# Fitting a minibinder to the ribonuclease E inhibitor RraB

A tyrosine sits on a loop of RraB, just ahead of a helix that begins with arginine, leucine and isoleucine. It marks one side of the site explored here on this alphaproteobacterial protein, an inhibitor of ribonuclease E. The binder is an 82-residue minibinder. Every structure and effect below is computed rather than measured, by comparing how favorable the predicted interfaces look.

Target sequence: MPVFEQHGKYRLERDGFILKLDASGQVNDETILAYTQEVLDAVQEFGGEPFAIYSRYDGQVLLTHEAESRLRDNIAERVAAGMCAAALNLNNSDYRLIVAAQIGGLYEEMGVPWREFEKYEDAKSWLEAHIADARQRASG

Starting binder: MTIELEMEAGKDEDGNRYVTIYLDVDGDEPDLEADLDAEFTEDSTDEEIDETLDKAFSKFGSLFSEEFKEAFKEQAKELLRQ

Structure prediction before any mutation:
């Protein structure tokens, strides 16, 4: 199972067709721009197959309007590459409502099914159901 | 640019809840130096909180989205009403 190396305040790890992102500490605009580029590189390895992302945000995540705009563009590219669902874990977020509104709002805007989860195992089950459904539609 | 946010809930000597908020921005792009410093108590209404924070946000220009500002206000209310 491939494991992506941790870079500063974030880490990427692949679990089948789920890309796991763990971002922690004080996540600023620069950190967001860095990990979003790594996400785009990583999803290319799925070869256009349906995939999903599970994101854990621990600590403080605060995005300016500019960072939101860049993340919006990044998410649009993920969707074009095959992202079919997203799960958020905000259990240890300092300002859960702010993060949920900013990031969940972008998923909602793009029509990406999304939901908060407390445990990866529950999120994984939900995400894999979406991946399977998307794969069936692509084969039809 | 440096952005620092502290929202802290507490109780006074009589056991009444309060929340203090400090948001500080200092940066070169945009060139902006501003802060928000507010305190709300159990007696503060949601309308008073909204009005106070909306007025304070004017100091930051367009740095934060409307969605951020709305979520910020809801986060403050949640901490206060816990």
């Amino acid at each position: 199972m491939p494991v992506f190396e941790q870079h500063g305040k974030y880490r990427l790890e692949r679990d089948g067709f789920i890309l796991k992102l763990d971002a922690s500490g004080q996540v600023n605009d620069e950190t967001i721009l860095a990990y979003t580029q790594e996400v785009l590189d990583a999803v290319q390895e799925f070869g256009g197959e349906p995939f999903a992302i599970y994101s854990r945000y621990d600590g403080q995540v605060l995005l300016t309007h500019e960072a939101e705009s860049r993340l919006r563009d990044n998410i649009a590219e993920r969707v074009a590459a095959g992202m079919c669902a997203a799960a958020l874990n905000l259990n240890n977020s300092d300002y859960r409502l702010i993060v949920a509104a900013q990031i969940g709002g972008l998923y909602e805007e793009m029509g990406v099914p999304w939901r908060e989860f407390e445990k990866y195992e529950d999120a994984k089950s939900w995400l894999e159901a979406h991946i399977a459904d998307a794969r069936q539609r692509a084969s039809g | 640019m440096t952005i620092e946010l502290e929202m802290e809930a507490g109780k006074d000597e009589d056991g009444n809840r309060y929340v203090t908020i400090y948001l500080d921005v200092d940066g070169d792009e945009p060139d902006l130096e501003a802060d928000l410093d507010a305190e709300f108590t159990e007696d503060s209404t949601d309308e008073e909180i909204d009005e106070t924070l909306d007025k304070a946000f004017s100091k930051f220009g367009s740095l934060f989205s409307e969605e951020f500002k709305e979520a910020f206000k809801e986060q403050a209310k949640e901490l206060l009403r816990q």

In the starting model, the binder's first strand runs past the target's Q26, L62 and Y95. A binder loop meets the target's T64, H65 and E68, and the binder's second helix lies against the target helix that begins at R96. Each trial edits the current lead and is compared with it.

## The second helix and the target's charged patch

Trial 1 is E67K. The binder's E67, on the second helix, rests against the target's A101. The variant is predicted to perform better than the starting design and becomes the current lead. K67 forms a salt bridge with the target's E109 and lies against its E68. Putting a positive charge near two glutamates probably outweighs the cost of approaching the target's R72.

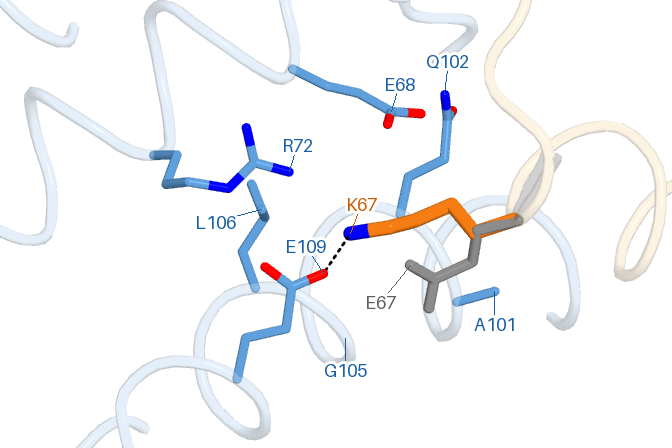
E67K, with the old side chain in gray, the new one in orange and target residues, including E68, R72 and E109, in blue. The close-ups each come from a single predicted structure, whose polar contacts are dashed; the text goes by what most predictions agree on, which may be fewer bonds.

## The first strand and the binder loop

Trial 2 is E6L+M7L. On the strand, E6 only grazes the target's Y95, while M7 lies against that ring and hydrogen-bonds to it through the backbone. The variant looks like a far worse binder in the model. Both leucines keep the old contacts, although K67 loses touch with the target's E68. The contacts do not explain so large a drop.

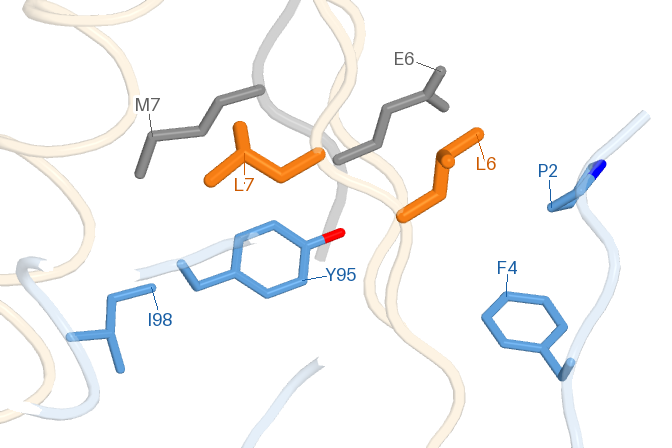
E6L+M7L, with the target's Y95 and I98.

Trial 3 is I3Y+S65L. The strand's I3 sits against the target's L62, and the loop's S65 touches the target's H65 and hydrogen-bonds to its E68. Were the binder to take on both edits, the predicted result would be a large loss of binding. No reliable pose emerges. Tyrosine may be too bulky, and leucine cannot make serine's side-chain hydrogen bond, but either edit could be responsible.

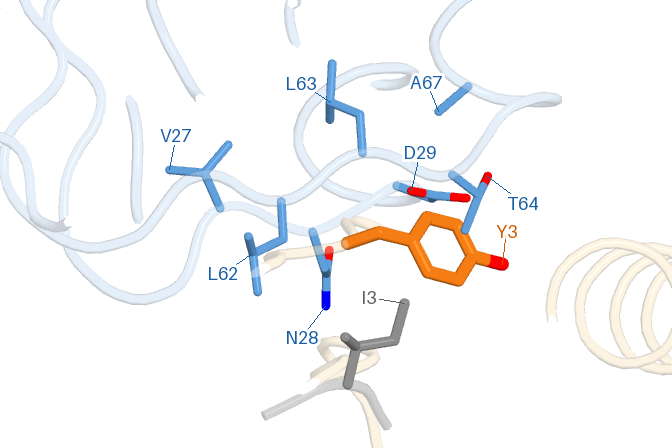
I3Y, laid onto the earlier design's pose, near the target's L62, L63 and T64.

Trial 4 is E6M, at the position that skims the target's Y95. Relative to the current lead, it makes the modelled interaction neither stronger nor weaker, so E6 stays. Methionine is just as peripheral as glutamate. This tolerance points to M7L as the likelier problem in trial 2, without proving it.

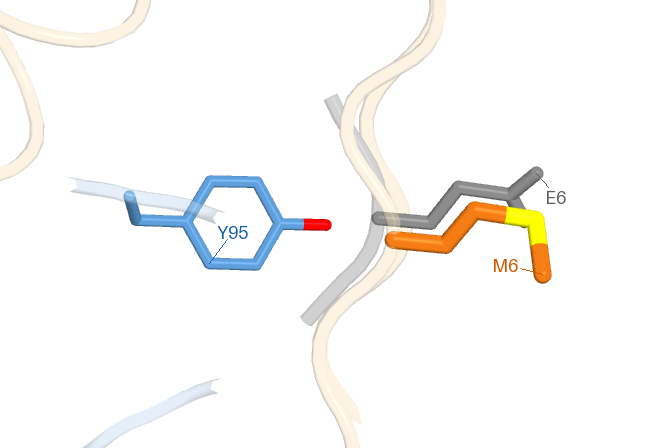
E6M beside the target's Y95.

Trial 5 is M7Q+F72L. M7 holds the target's Y95, and F72, on the second helix, presses on the target's I98. The variant is predicted to perform worse than the current lead. Both new side chains still reach their partners, but backbone hydrogen bonds disappear between position 7 and Y95 and between the binder's L5 and the target's Q60. A polar side chain and a smaller one may fit this hydrophobic patch less snugly.

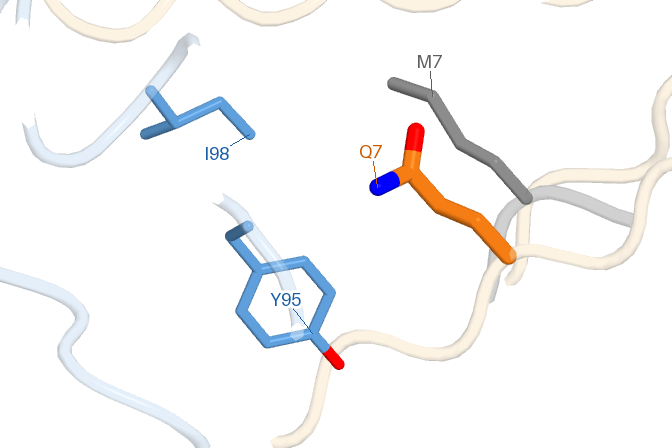
M7Q, with the target's Y95 and I98.

Trial 6 is E4R+S65D. The strand's E4 has only a glancing contact with the target's Q60, while S65 hydrogen-bonds to the target's E68. This variant looks like a far worse binder in the prediction. R4 stays at the margin, and D65 trades the hydrogen bond for a negative charge next to E68. Repulsion is a plausible cause, though the edits are not separated.

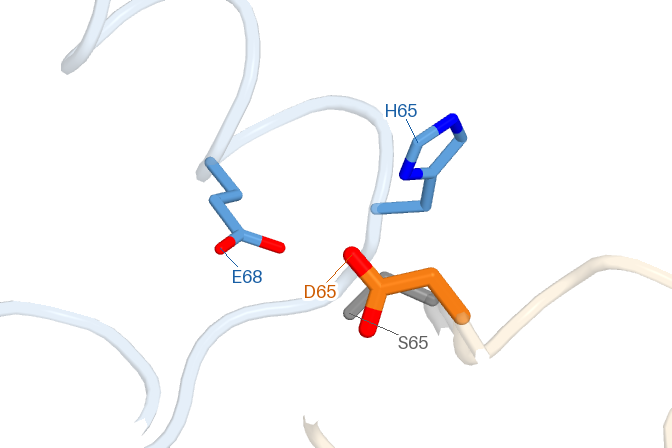
S65D, with the target's H65 and E68.

Trial 7 is L63R+E74S. The binder's L63 leans on the target's T64 and makes a backbone-to-backbone hydrogen bond with its H65. E74, on the second helix, brushes the target's L97. Adopting the pair would bring a predicted loss of binding. R63 keeps the backbone bond but loses the packing on T64, while S74 remains marginal, so the lost nonpolar contact is the likelier cause.

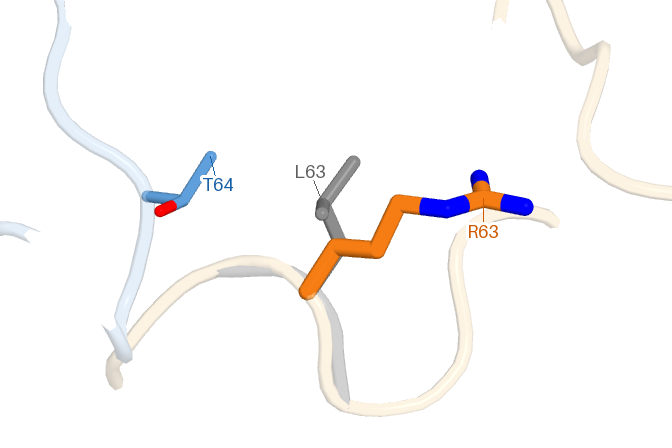
L63R beside the target's T64.

## Along the target's L97

Trial 8 is S65V+Q75H. Besides the loop serine that bonds to the target's E68, this replaces Q75, which nestles against the target's Y95, L97 and I98 and hydrogen-bonds to the backbone of R96 and L97. The pair makes the computed interaction far weaker, and the model cannot place the binder with confidence. Valine has no hydroxyl, and a histidine ring may not reproduce the bonds of glutamine's flexible amide. Either loss could matter.

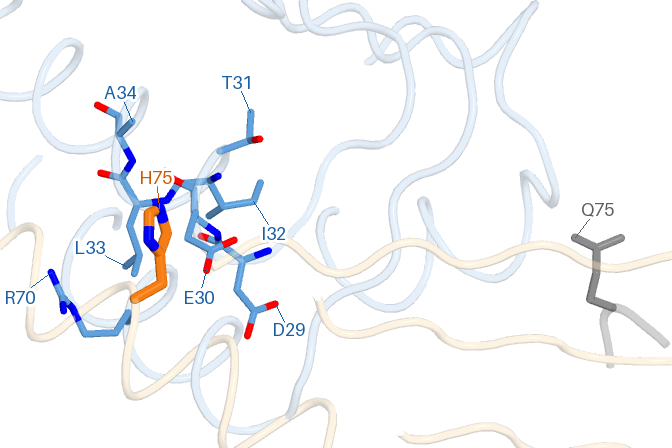
Q75H, laid onto the earlier design's pose, with target residues D29 to A34 and R70.

Trial 9 is E74N, where the glutamate scarcely reaches the target's L97. The variant is predicted to perform on par with the current lead and is not kept. Asparagine is equally distant, which suggests that the interface does not need a charge here.

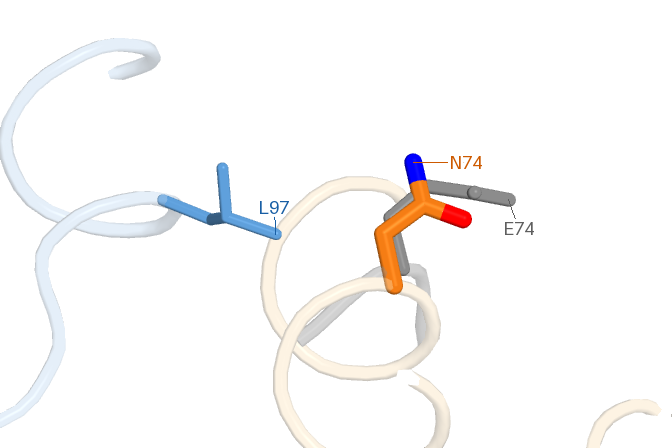
E74N beside the target's L97.

Trial 10 is E4N+E78L. E4 skims the target's Q60. E78, on the second helix, lies on the target's L97 and, in the starting model, also formed a salt bridge with its R96. The variant looks like a better binder in the model and becomes the current lead, carrying both edits forward along with K67.

N4 now hydrogen-bonds to the target's Q26, and the binder's N-terminus settles in, with M1 against the target's T64 and T2 against its Q26 and N28. L78 keeps the contact with L97, now leucine against leucine. Both changes make chemical sense, and the credit cannot be divided.

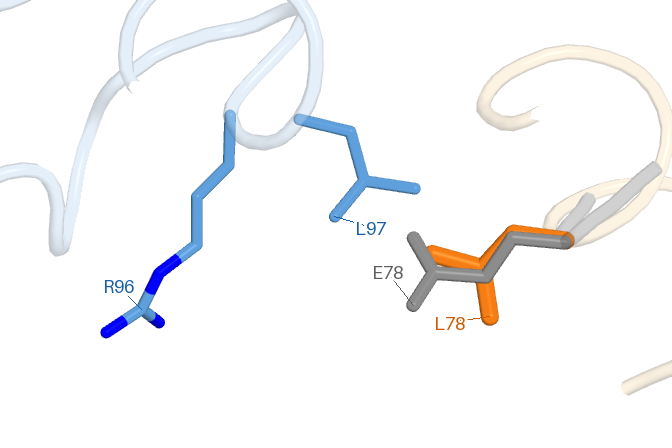
E78L, with the target's R96 and L97.

## Strand, loop and helix contacts

Trial 11 is I3L+M7L. I3 now lies against the target's L62, L63 and T64 and makes a backbone hydrogen bond to its Q26, while M7 holds Y95. With these edits, the expected result is a large loss of binding. Both leucines lose their backbone hydrogen bonds, and L3 no longer reaches the target's L63. All three residue types are hydrophobic, so shape probably matters: isoleucine branches next to the backbone, leucine farther out, and methionine not at all.

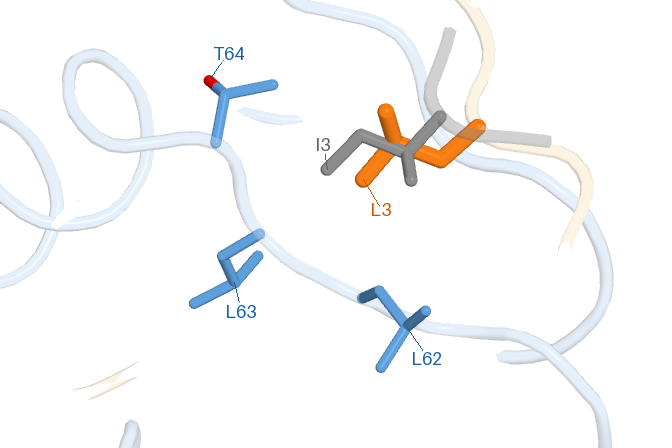
I3L, with the target's L62, L63 and T64.

Trial 12 is L63I+K67R. The binder's L63 rests on the target's T64, and K67 touches the target's E68 and Q102 while pairing with E109. The edits leave the predicted interaction neither stronger nor weaker, and neither is kept. I63 preserves leucine's contacts. R67 forms salt bridges with both E68 and E109 and hydrogen-bonds to the backbone of the target's A101, yet these additions bring no net gain.

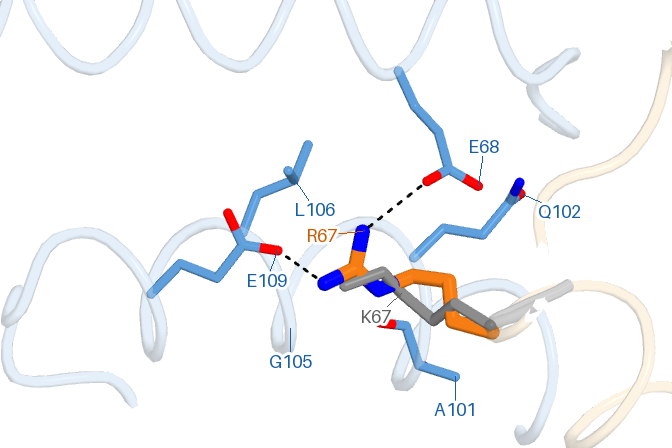
K67R, with the target's E68, A101, Q102 and E109.

Trial 13 is T2N+F72L. T2 sits against the target's Q26 and N28, and F72 against its I98. The variant is predicted to perform worse than the current lead. N2 makes only faint contact. L72 still reaches I98, but the binder's Q75 loses its contact with I98 and its bond to the R96 backbone, and L78 leaves L97. Q75 also loses a contact in trial 5, so the phenylalanine may help seat the helix, though F72L is not isolated.

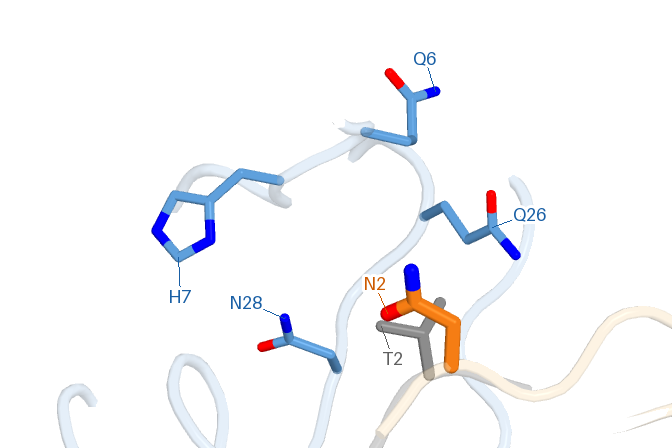
T2N, with the target's Q6, H7, Q26 and N28.

## Where the two helices meet

Trial 14 is A71G+E74A. On the second helix, A71 touches the target's I98, and E74 just reaches its L97. The variant looks like a better binder in the prediction, and both edits join the current lead. G71 has little contact, but A74 now rests on L97, and K67 gains contacts with the target's G105 and L106. The backbone bond from the binder's L5 to Q60 is lost. Smaller side chains may let the helices sit closer, even though glycine usually makes a helix less stable.

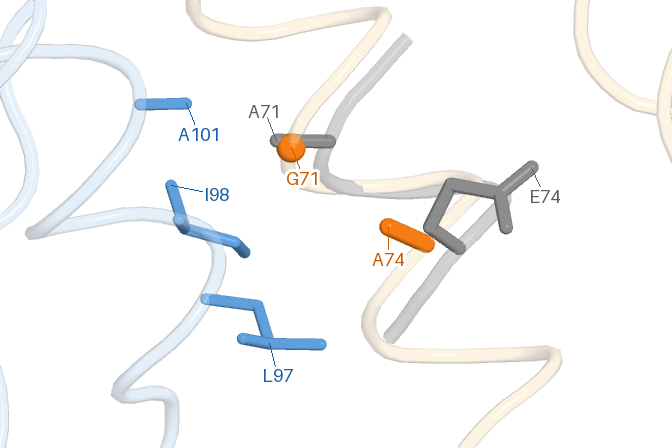
A71G+E74A, with the target's L97, I98 and A101.

Trial 15 is K67R alone. The lysine lies along the target's E68, A101, Q102, G105 and L106 and pairs with E109. Were the binder to take on arginine, the model predicts essentially no change in binding, so lysine stays. R67 adds a salt bridge to E68 but gives up L106 and remains near the target's R72. Either long, positive side chain seems to serve.

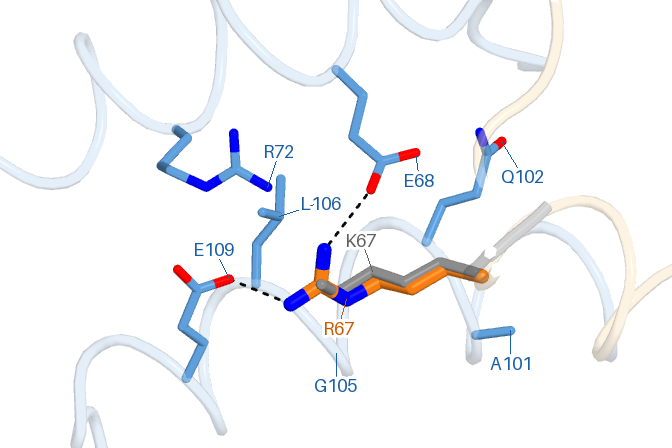
K67R, with the target's E68, R72, L106 and E109.

Trial 16 is K67R+F68E. Next to the lysine that pairs with E109, the binder's F68 covers the target's I98 and Q102. The pair makes the modelled interaction far weaker. Since K67R alone is neutral, F68E is the evident cause. The new glutamate hydrogen-bonds to Q102, but it sits against the hydrophobic I98 and near the target's own E68, probably paying for both lost hydrophobic packing and repulsion. The binder's N-terminus also loses contacts.

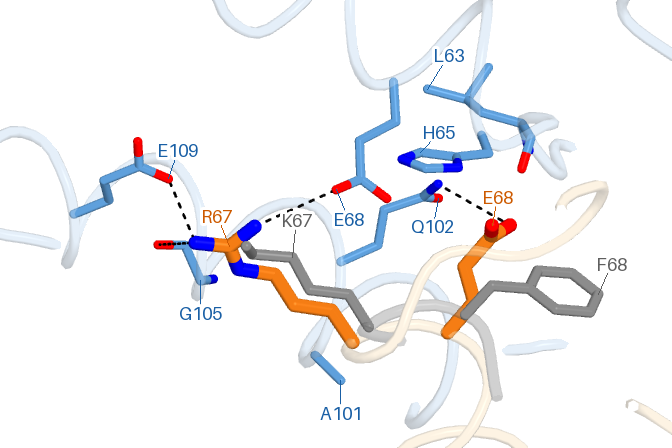
K67R+F68E, with the target's H65, E68, Q102 and E109.

## The N-terminus and its neighbors

Trial 17 is M1D+F64Q. M1 lies on the target's T64 and hydrogen-bonds through its backbone to the target's D29 and E30. F64, in the binder loop, grazes the target's H65. The variant is predicted to perform worse than the current lead. D1 loses both bonds and brings a negative charge close to D29, a likely penalty. Q64 stays peripheral, but its neighbors L63 and S65 lose packing against the target, so it may contribute too.

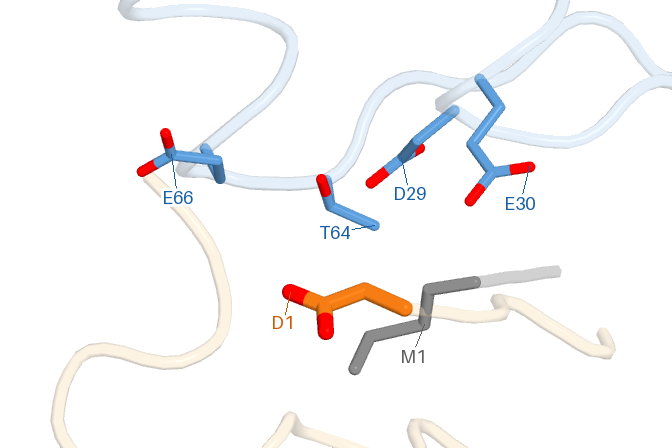
M1D, with the target's D29, E30 and T64.

Trial 18 is I3R+K67H. I3 fits against the target's L62, L63 and T64, and K67 makes the salt bridge to E109. This variant looks like a far worse binder in the model. The pose shifts: R3 leaves the two target leucines, M1 loses its hold on D29 and T64, and H67 offers E109 only a hydrogen bond. A charge probably suits position 3 poorly, while histidine is shorter than lysine and mostly uncharged.

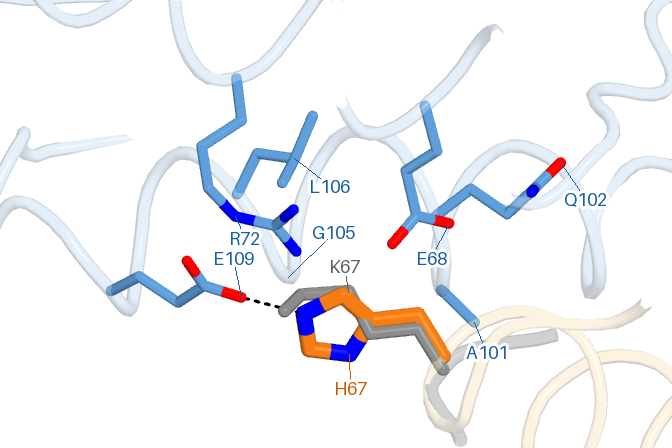
K67H, with the target's E68, Q102, G105 and E109.

Trial 19 is T2E+A74S. T2 touches the target's Q26 and N28, and A74 its L97. Adopting both would leave predicted binding about the same, so the current lead stands. E2 hydrogen-bonds to Q26 and still touches N28, while S74 stays on L97. Both positions appear to allow some variety.

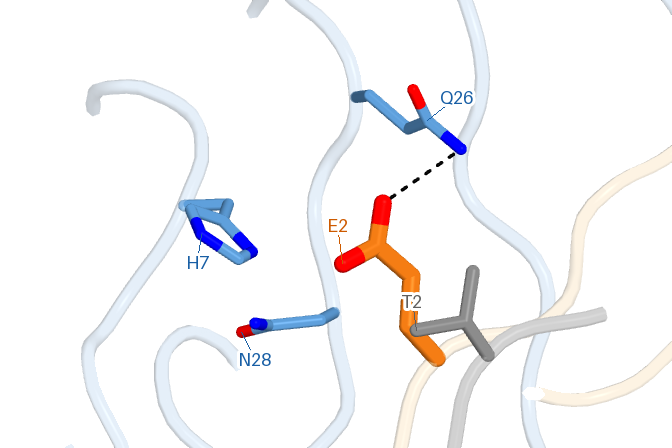
T2E, with the target's H7, Q26 and N28.

## The whole interface

The best design comes from trial 14 and carries E4N+E67K+A71G+E74A+E78L. Its interface is confidently modelled, and it is predicted to bind far better than the starting design.

Final binder: MTINLEMEAGKDEDGNRYVTIYLDVDGDEPDLEADLDAEFTEDSTDEEIDETLDKAFSKFGSLFSEKFKEGFKAQAKLLLRQ

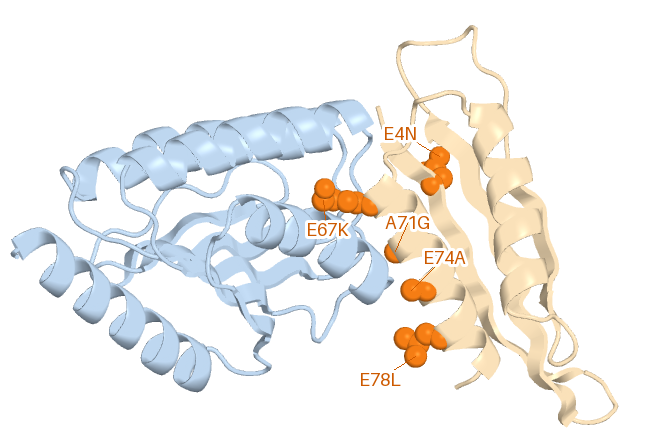
The final complex, with the target in pale blue, the binder in pale orange and the side chains that differ from the start as orange spheres.

The predictions favor a long, positive side chain at binder position 67, facing the target's E68 and E109, with lysine and arginine about equal. Beside it, they favor keeping F68 over the target's I98. These are the best-supported lessons.

The others rest mostly on paired edits. Along the helix, the models favor F72 on I98, Q75 bonded to the backbone of R96 and L97, small residues at 71 and 74, and leucine at 78. On the strand, they favor I3 against the target's L62 to T64, N4 bonded to Q26, and M7 on Y95, with L5 alongside it untested. In the loop, they favor leucine or isoleucine at 63 and serine at 65. Positions 6 and 74 tolerate several side chains.

The predictions argue against acidic residues at binder positions 1, 65 and 68, which face the target's own acids, and against bulky or charged replacements for I3. Even leucine warrants caution at 3, 7 and 72, where the modelled fit seems to depend on shape as well as hydrophobicity.